The target is an NADPH-dependent FMN reductase-like domain-containing protein.

Target sequence: MNLIISGTNRLGSNSLKVAEYYKKELCKKGEDWQVLSLTDLPHDILFSDLYGKRSVAFAPIQELVAKAQKFVFIIPEYNGSYPGVLKTFIDACAYPVSFYHKKAALVGVSTGKYGNIRGIDHFTGVCNYMRMHVMPLKIHIPSIQAELNSEGNLQEDSTYKFVQEQIDEIVRF

Starting minibinder, the first template: GKMSREEFERRVDKIRKKYMEYVREGSEESYVEAADVILDTEDRLAEYNPEWLDEFEERVERIMDEH

Folding the sequences together gives this model.
Amino acid sequence: MNLIISGTNRLGSNSLKVAEYYKKELCKKGEDWQVLSLTDLPHDILFSDLYGKRSVAFAPIQELVAKAQKFVFIIPEYNGSYPGVLKTFIDACAYPVSFYHKKAALVGVSTGKYGNIRGIDHFTGVCNYMRMHVMPLKIHIPSIQAELNSEGNLQEDSTYKFVQEQIDEIVRF
Amino acid sequence: GKMSREEFERRVDKIRKKYMEYVREGSEESYVEAADVILDTEDRLAEYNPEWLDEFEERVERIMDEH
């Protein structure tokens, strides 16, 4: 079983729509993928699930993470980087069972023109510290508000091509 | 309740056995069993033997590095 992390707790996010697109496409390839949205995190996570604490509400999330073997992180650009809630989620997860030696693919999204290049680079550093195997092919989706149609599909041909290439590599990873 | 050193070592041995079954044979079921023991042990140590948490995490990390 594998996880796609929608890397924000913002309701109605474009990150979640991209996560659902990846789930659909990876499942077509015969893979077992689930979406974990950070909207599902305990509301008090900063006080309930850090520094060796784990709430009842976080336990099912921790079980999913511990059992996953591959991850896709969909990461919107917040202040030139990845969201603070994504780092909080990482910090709340048990070590080493959550991420250590596991595989990761990274997808940056932004309303601007760079598709969260810096945030993906910063988050690669987090993954490397945890000794994750990070796929070299990263995806950057600029202008995300215009890129997704009403059916949740990618409209720009070059974006579609690179995303499909990454999906094929994730299956083989 | 508090975990004895003997029980701690039995849990580490079980994690090692199941993780190595996953590494050597690709057994997803064995991986899931290892993960379950890891999480259960961390929860119990956090509540009753927090002073052993760092040691436990290092032992699990060592197991994952040994293959």

Nothing here has been made or tested in a lab: all structures and effects on binding are computed predictions.

## Mutant 1: L39K/D43N

In the binder's second helix, L39 rests against target Q62, E63 and A66, while D43 forms a salt bridge with target R54. What does L39K/D43N do?

Prediction: The mutant is far less likely to bind, by the model, which cannot place it reliably. Burying a charged lysine and neutralizing R54's partner could both be costly.

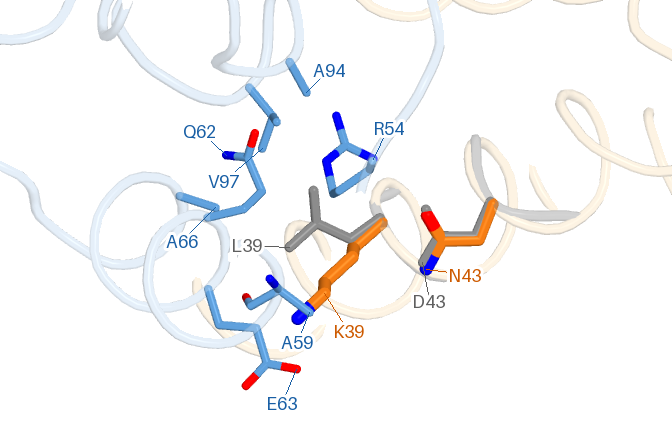
L39K/D43N laid onto the template pose, with old side chains in gray, new ones in orange and target residues, including R54, Q62, E63 and A66, in blue. Dashes in these pictures mark polar contacts in a single prediction; only those that persist from model to model count as bonds in the text.

## Mutant 2: I38F/L39Y

Binder I38 touches target V97, next door to L39 and its Q62/E63/A66 patch. How do two aromatic rings, I38F/L39Y, fare here?

Prediction: The pair is predicted to be very damaging, and no dependable binding mode emerges. The rings may be too bulky for spaces that suit aliphatic side chains.

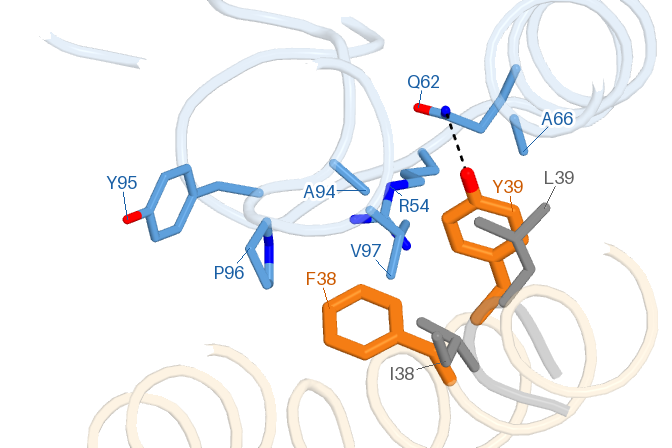
I38F/L39Y near target Q62, A66 and V97.

## Mutant 3: L39Y/D65N

In the third helix, binder D65 lies against target Y100, hydrogen-bonds to Y100 and H101, and pairs with R131. What happens when D65N accompanies L39Y at the Q62/E63/A66 patch?

Prediction: Binding is predicted to weaken sharply, with the pose left uncertain. Asparagine can still hydrogen-bond but lacks aspartate's charge. The tyrosine could equally be responsible.

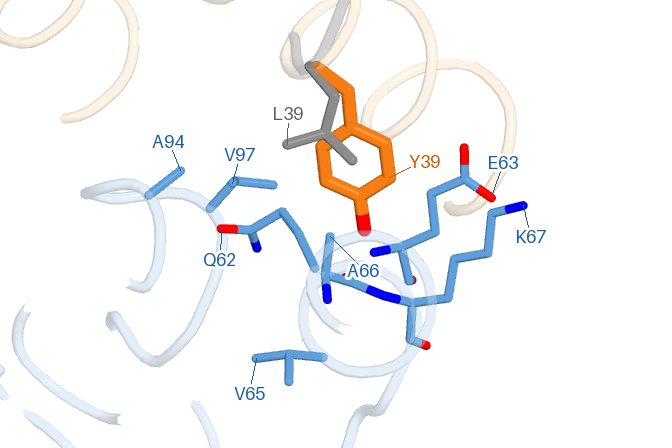
L39Y laid onto the template pose, near target Q62, E63 and A66.

## Mutant 4: Y31V/D65L

Binder Y31, in the second helix, leans on target K67 and hydrogen-bonds to K102 and the A66 backbone. D65 bonds with target Y100, H101 and R131. What follows from Y31V/D65L?

Prediction: By the model, binding becomes much less likely, and no clear complex forms. Neither new side chain can hydrogen-bond, so both helices probably lose a polar anchor.

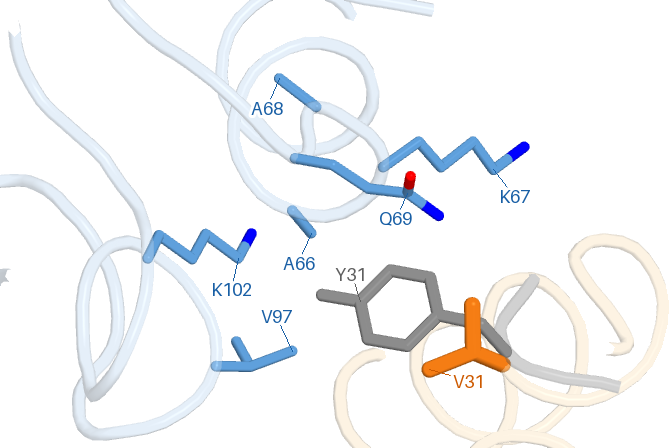
Y31V laid onto the template pose, near target A66, K67 and K102.

## Mutant 5: E42V/D65A

Binder E42, in the second helix, only grazes target R54, A94 and Y95. What is the effect of E42V together with D65A, at the Y100/H101/R131 site?

Prediction: This is predicted to be highly damaging, leaving no trustworthy pose. Both mutations remove an acid near a target arginine, and alanine cannot replace D65's hydrogen bonds.

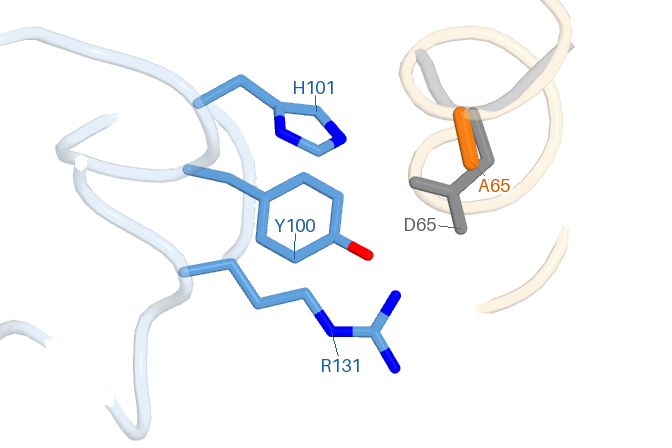
D65A laid onto the template pose, near target Y100, H101 and R131.

## Mutant 6: E42Y/M64A

Binder M64, in the third helix, covers target P96 and Y100, while E42 skims R54, A94 and Y95. How does E42Y/M64A compare with the template?

Prediction: It is far less likely to bind, by the model, and its placement is unresolved. Alanine probably leaves a hydrophobic gap, while tyrosine takes away an acid near R54.

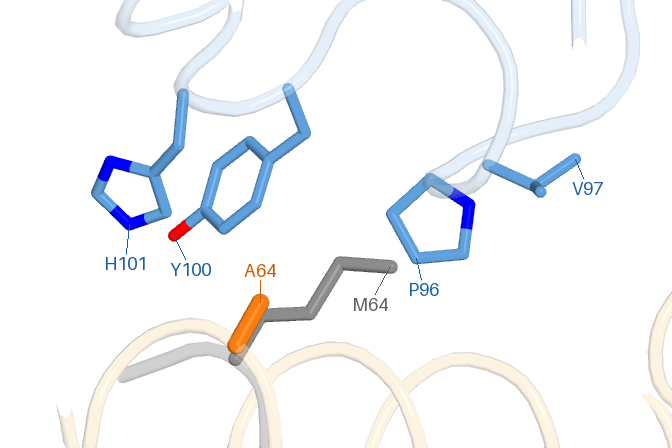
M64A near target P96, V97, Y100 and H101.

## Mutant 7: Y22F/L39I

Binder Y22, in the first helix, touches target Q69, and L39 meets Q62, E63 and A66. Y22F/L39I removes a hydroxyl and moves a branch point. Does that matter?

Prediction: The mutations are predicted to weaken binding. F22 still touches Q69, and I39 keeps Q62 and A66 but loses E63. Leucine's shape may fit better, though the missing hydroxyl could also count.

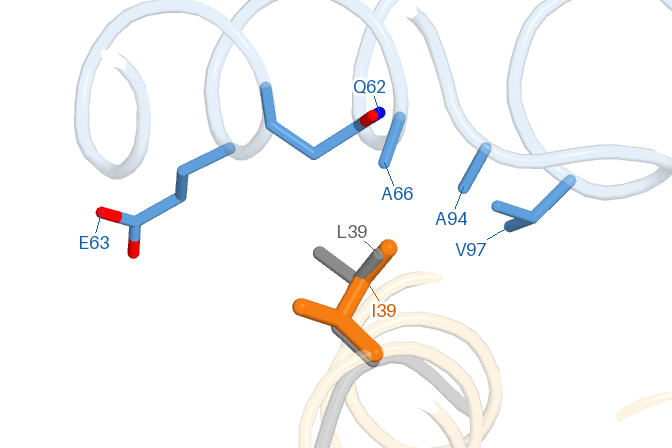
L39I near target Q62, E63 and A66.

## Mutant 8: D36T/L39F

Binder D36 makes a salt bridge with target K67, one turn from L39 and its Q62/E63/A66 patch. What does D36T/L39F bring?

Prediction: A steep weakening of binding is predicted, with no settled pose. Threonine cannot form the salt bridge, and phenylalanine may crowd the patch despite being hydrophobic.

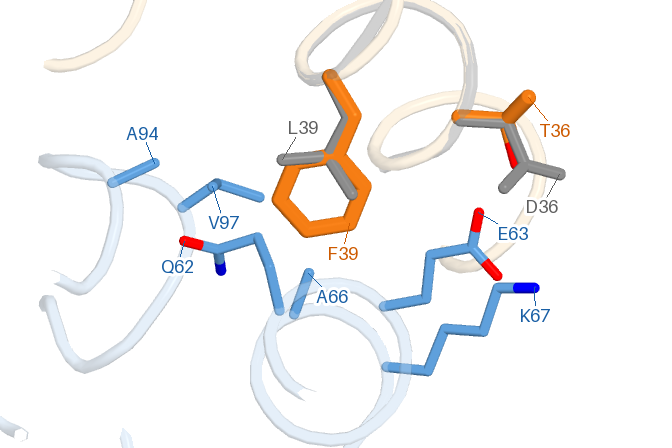
D36T/L39F laid onto the template pose, near target Q62, E63, A66 and K67.

## Mutant 9: K18L/A35V

Binder K18, in the first helix, has no lasting contact with the target. A35, in the second, sits against target A66. How does the more hydrophobic K18L/A35V fare?

Prediction: The pair is predicted to strengthen binding and becomes the template. V35 reaches target K67 as well as A66. Binder E61 gains contact with P96, while L39 loses A66. Valine plausibly fills spare room, though L18, still away from the target, might help indirectly.

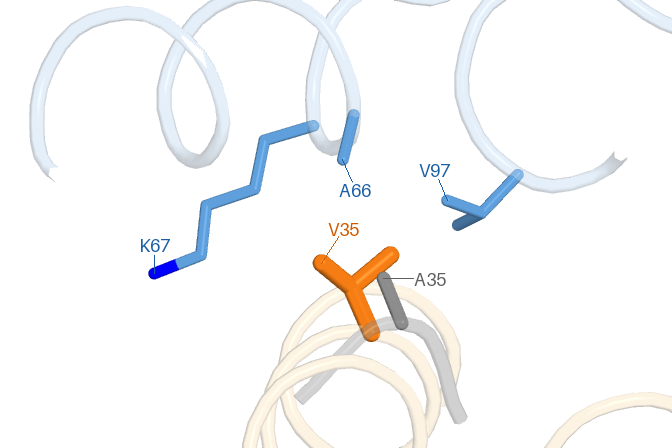
A35V near target A66, K67 and V97.

## Mutant 10: D36S/E61Q

Binder D36 pairs with target K67 but sits near the like-charged E63. In the third helix, binder E61 hydrogen-bonds to target Y95 and Y100 and lies against both rings and P96. What does removing these acids with D36S/E61Q do?

Prediction: The model makes this mutant less likely to bind. Q61 keeps the glutamate's contacts, but S36 has no steady partner and V35 loses K67. The salt bridge may be worth more than relief from E63's repulsion.

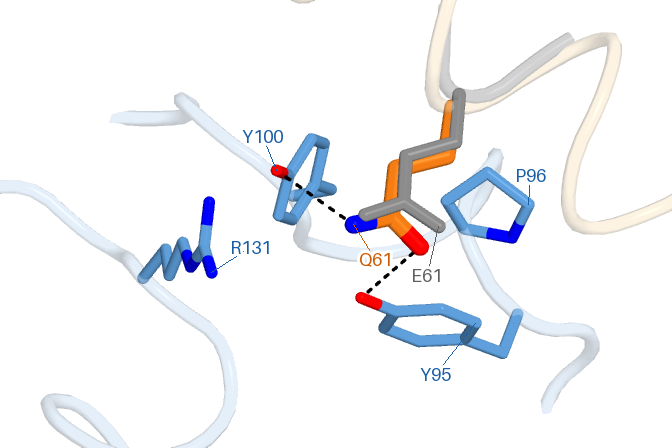
E61Q near target Y95, P96, Y100 and R131.

## Mutant 11: D36L/D65E

Binder D36 bridges to target K67, and D65 hydrogen-bonds to Y100 and H101. D36L/D65E replaces one acid and lengthens the other. What results?

Prediction: The combination is predicted to be severely damaging, and the model finds no reliable arrangement. Leucine forfeits the salt bridge, and glutamate may overshoot the hydrogen bonds that aspartate makes.

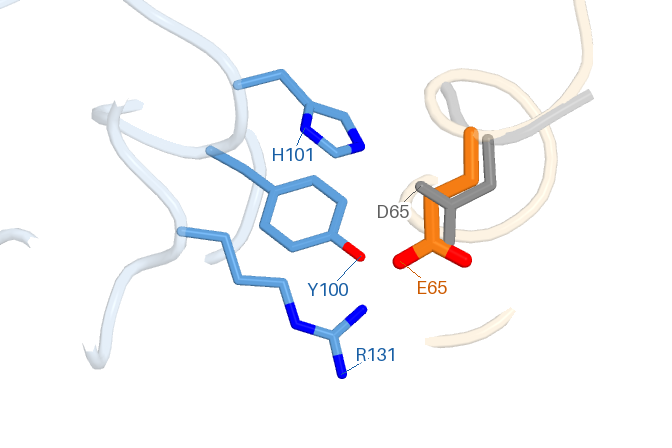
D65E laid onto the template pose, near target Y100, H101 and R131.

## Mutant 12: V32D/E57Q

Binder V32, in the second helix, touches target K67, and E57, in the third, touches Y95. What comes of adding one acid and removing another with V32D/E57Q?

Prediction: This is predicted to be advantageous, and it is carried forward as the template. D32 still touches K67, without a salt bridge, while Q57 merely brushes Y95 and P96. Negative charge near the lysine might help, but the contacts do not explain the gain.

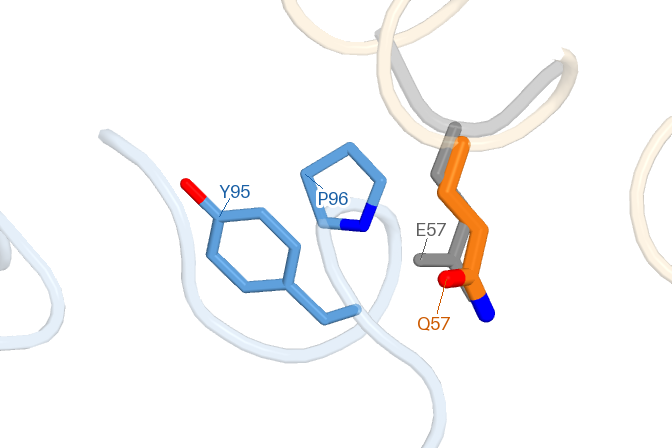
E57Q near target Y95 and P96.

## Mutant 13: D32Y/M64D

Binder D32 lies against target K67, and M64 now spans P96, V97 and Y100. How does D32Y/M64D change things?

Prediction: Binding is predicted to be much weaker. Y32 keeps K67 and adds a hydrogen bond to the target's M1 backbone. D64 keeps Y100 and bonds to H101, but lets go of P96 and V97. As with M64A, lost hydrophobic cover is a likely cost, and the new hydrogen bonds apparently do not compensate.

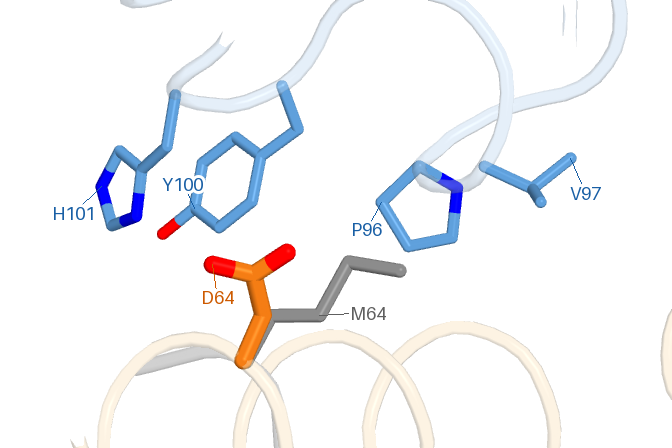
M64D near target P96, V97, Y100 and H101.

## Mutant 14: L39G/E42K

In this template, binder L39 touches target Q62 and E63, and E42 forms a salt bridge with R54. What does L39G/E42K do to the second helix's contacts?

Prediction: The mutant is much less likely to bind, by the model, and has no well-defined pose. Glycine removes the side chain and may loosen the helix, while lysine would be expected to repel R54.

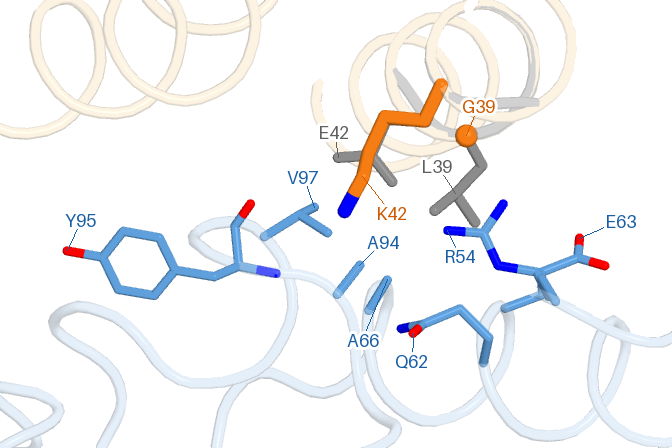
L39G/E42K laid onto the template pose, near target R54, Q62 and E63.

## Mutant 15: E42M/V60S

Binder E42 pairs with target R54, and V60, in the third helix, rests on target P96. How does E42M/V60S fare?

Prediction: The model predicts heavy damage and cannot dock the mutant convincingly. Methionine offers the arginine no charge, and serine is probably too small and polar to cover the proline.

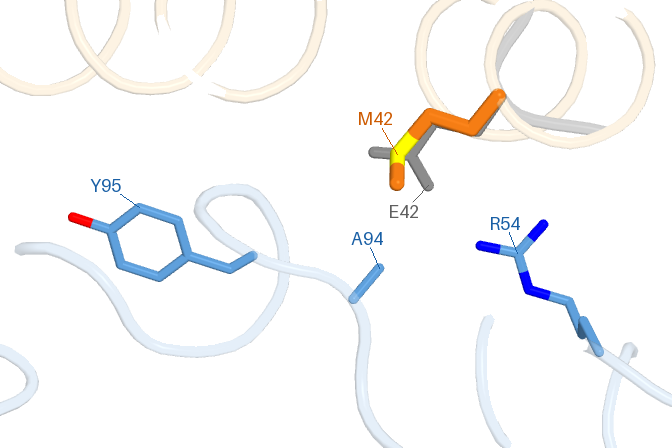
E42M laid onto the template pose, near target R54, A94 and Y95.

## Mutant 16: L39Y/E61M

Binder L39 meets target Q62 and E63, while E61 lies along Y95, P96 and Y100, bonding to both tyrosines. What is the outcome of L39Y/E61M?

Prediction: The pair is predicted to weaken binding greatly, leaving the pose in doubt. Methionine gives up the glutamate's hydrogen bonds. L39Y has also fared badly with different companions, which makes it a suspect.

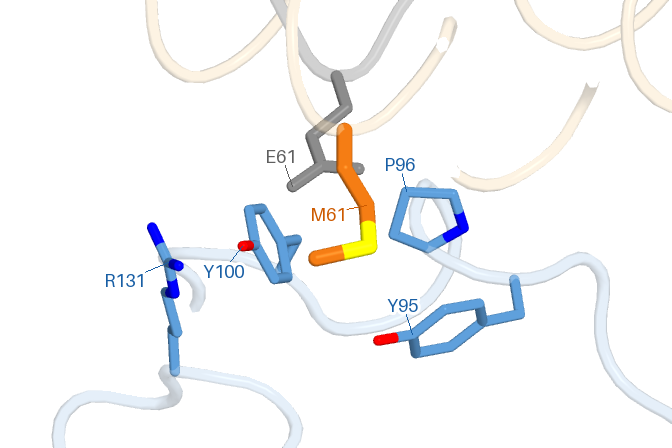
E61M near target Y95, P96, Y100 and R131.

## Mutant 17: D43W/E61Y

Binder D43 bridges to target R54, and E61 bonds to Y95 and Y100. What happens when D43W/E61Y makes both aromatic?

Prediction: Binding is less likely, by the model. W43 leans on R54 without a salt bridge. Y61 touches both tyrosines but hydrogen-bonds to R131 instead. Binder D65 trades its H101 bond for a salt bridge with R131, and M64's backbone bonds to H101. The rearranged contacts seem only partly to replace the originals.

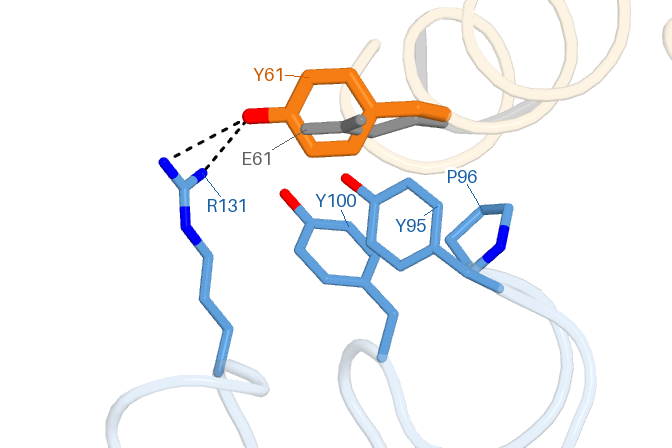
E61Y near target Y95, P96, Y100 and R131.

## Mutant 18: L39Q/D43N

Binder L39 lies against target Q62 and E63, one turn from D43's salt bridge with R54. How do the neutral amides of L39Q/D43N perform?

Prediction: They are predicted to be very damaging. Q39 makes only glancing contact with Q62, E63 and A66, and N43 holds no steady partner. This end of the helix appears to lose both packing and charge pairing.

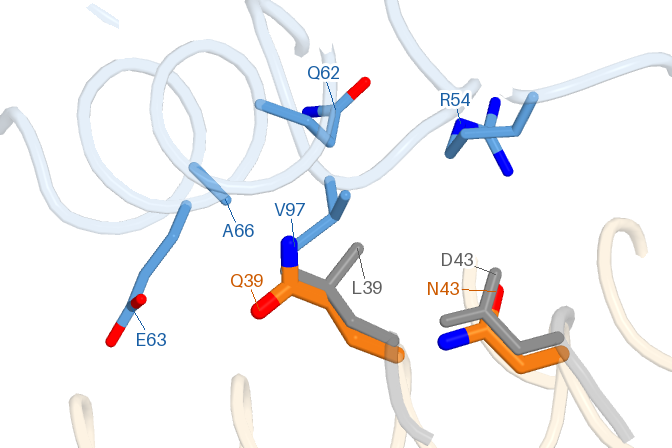
L39Q/D43N near target R54, Q62, E63 and A66.

## Mutant 19: D43N/E61S

Binder D43 pairs with target R54, and E61 stretches across Y95, P96 and Y100. What does D43N do alongside E61S?

Prediction: The mutant is predicted to weaken binding. N43 again disengages, and S61 touches only Y100, with no hydrogen bonds. Binder D65 picks up R131, while Y22 loses Q69. Serine is probably too short to span the tyrosines. The drop is smaller than for L39Q/D43N, suggesting that L39 matters more than E61.

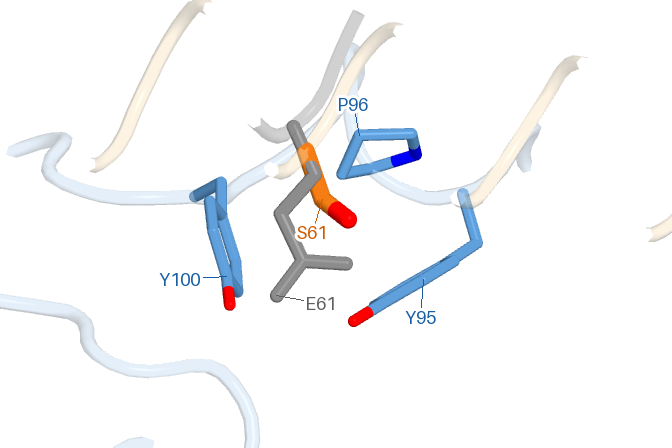
E61S near target Y95, P96 and Y100.

## The design and its interface

The best design is mutant 12, which carries K18L/V32D/A35V/E57Q. By the model, it is far more likely to bind than the starting minibinder, and its interface is predicted with confidence.

Final sequence: GKMSREEFERRVDKIRKLYMEYVREGSEESYDEAVDVILDTEDRLAEYNPEWLDEFQERVERIMDEH

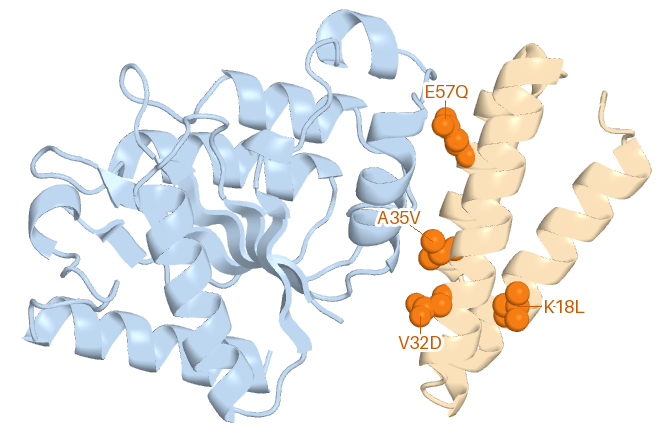
The whole final complex, with the target in pale blue, the binder in pale orange and side chains that differ from the start as orange spheres.

Because the mutations came in pairs, the role of any one position is an inference.

Along the target's Q62 to K67 stretch, the predictions favor moderately sized aliphatic side chains on the binder's second helix: valine at 35 and leucine at 39. Every mutant that replaces L39 is predicted to bind less well, whether the substitute is aromatic, charged, polar, glycine or even isoleucine. Nearby, the predictions favor keeping Y31 for its hydrogen bonds to target K102 and the A66 backbone, and Y22 against Q69.

They also favor acids facing the target's basic residues, with binder D36 opposite K67, D32 close by, and E42 and D43 opposite R54.

The target's Y95 to H101 loop appears to want both hydrophobic cover and polar partners. Binder I38, V60 and M64 cover P96 and V97, while E61 hydrogen-bonds to Y95 and Y100, and the short aspartate at 65 bonds to Y100 and H101. Overall, the predictions argue against crowding position 39, shrinking or polarizing the hydrophobic cover, and removing the acids that form salt bridges or hydrogen bonds.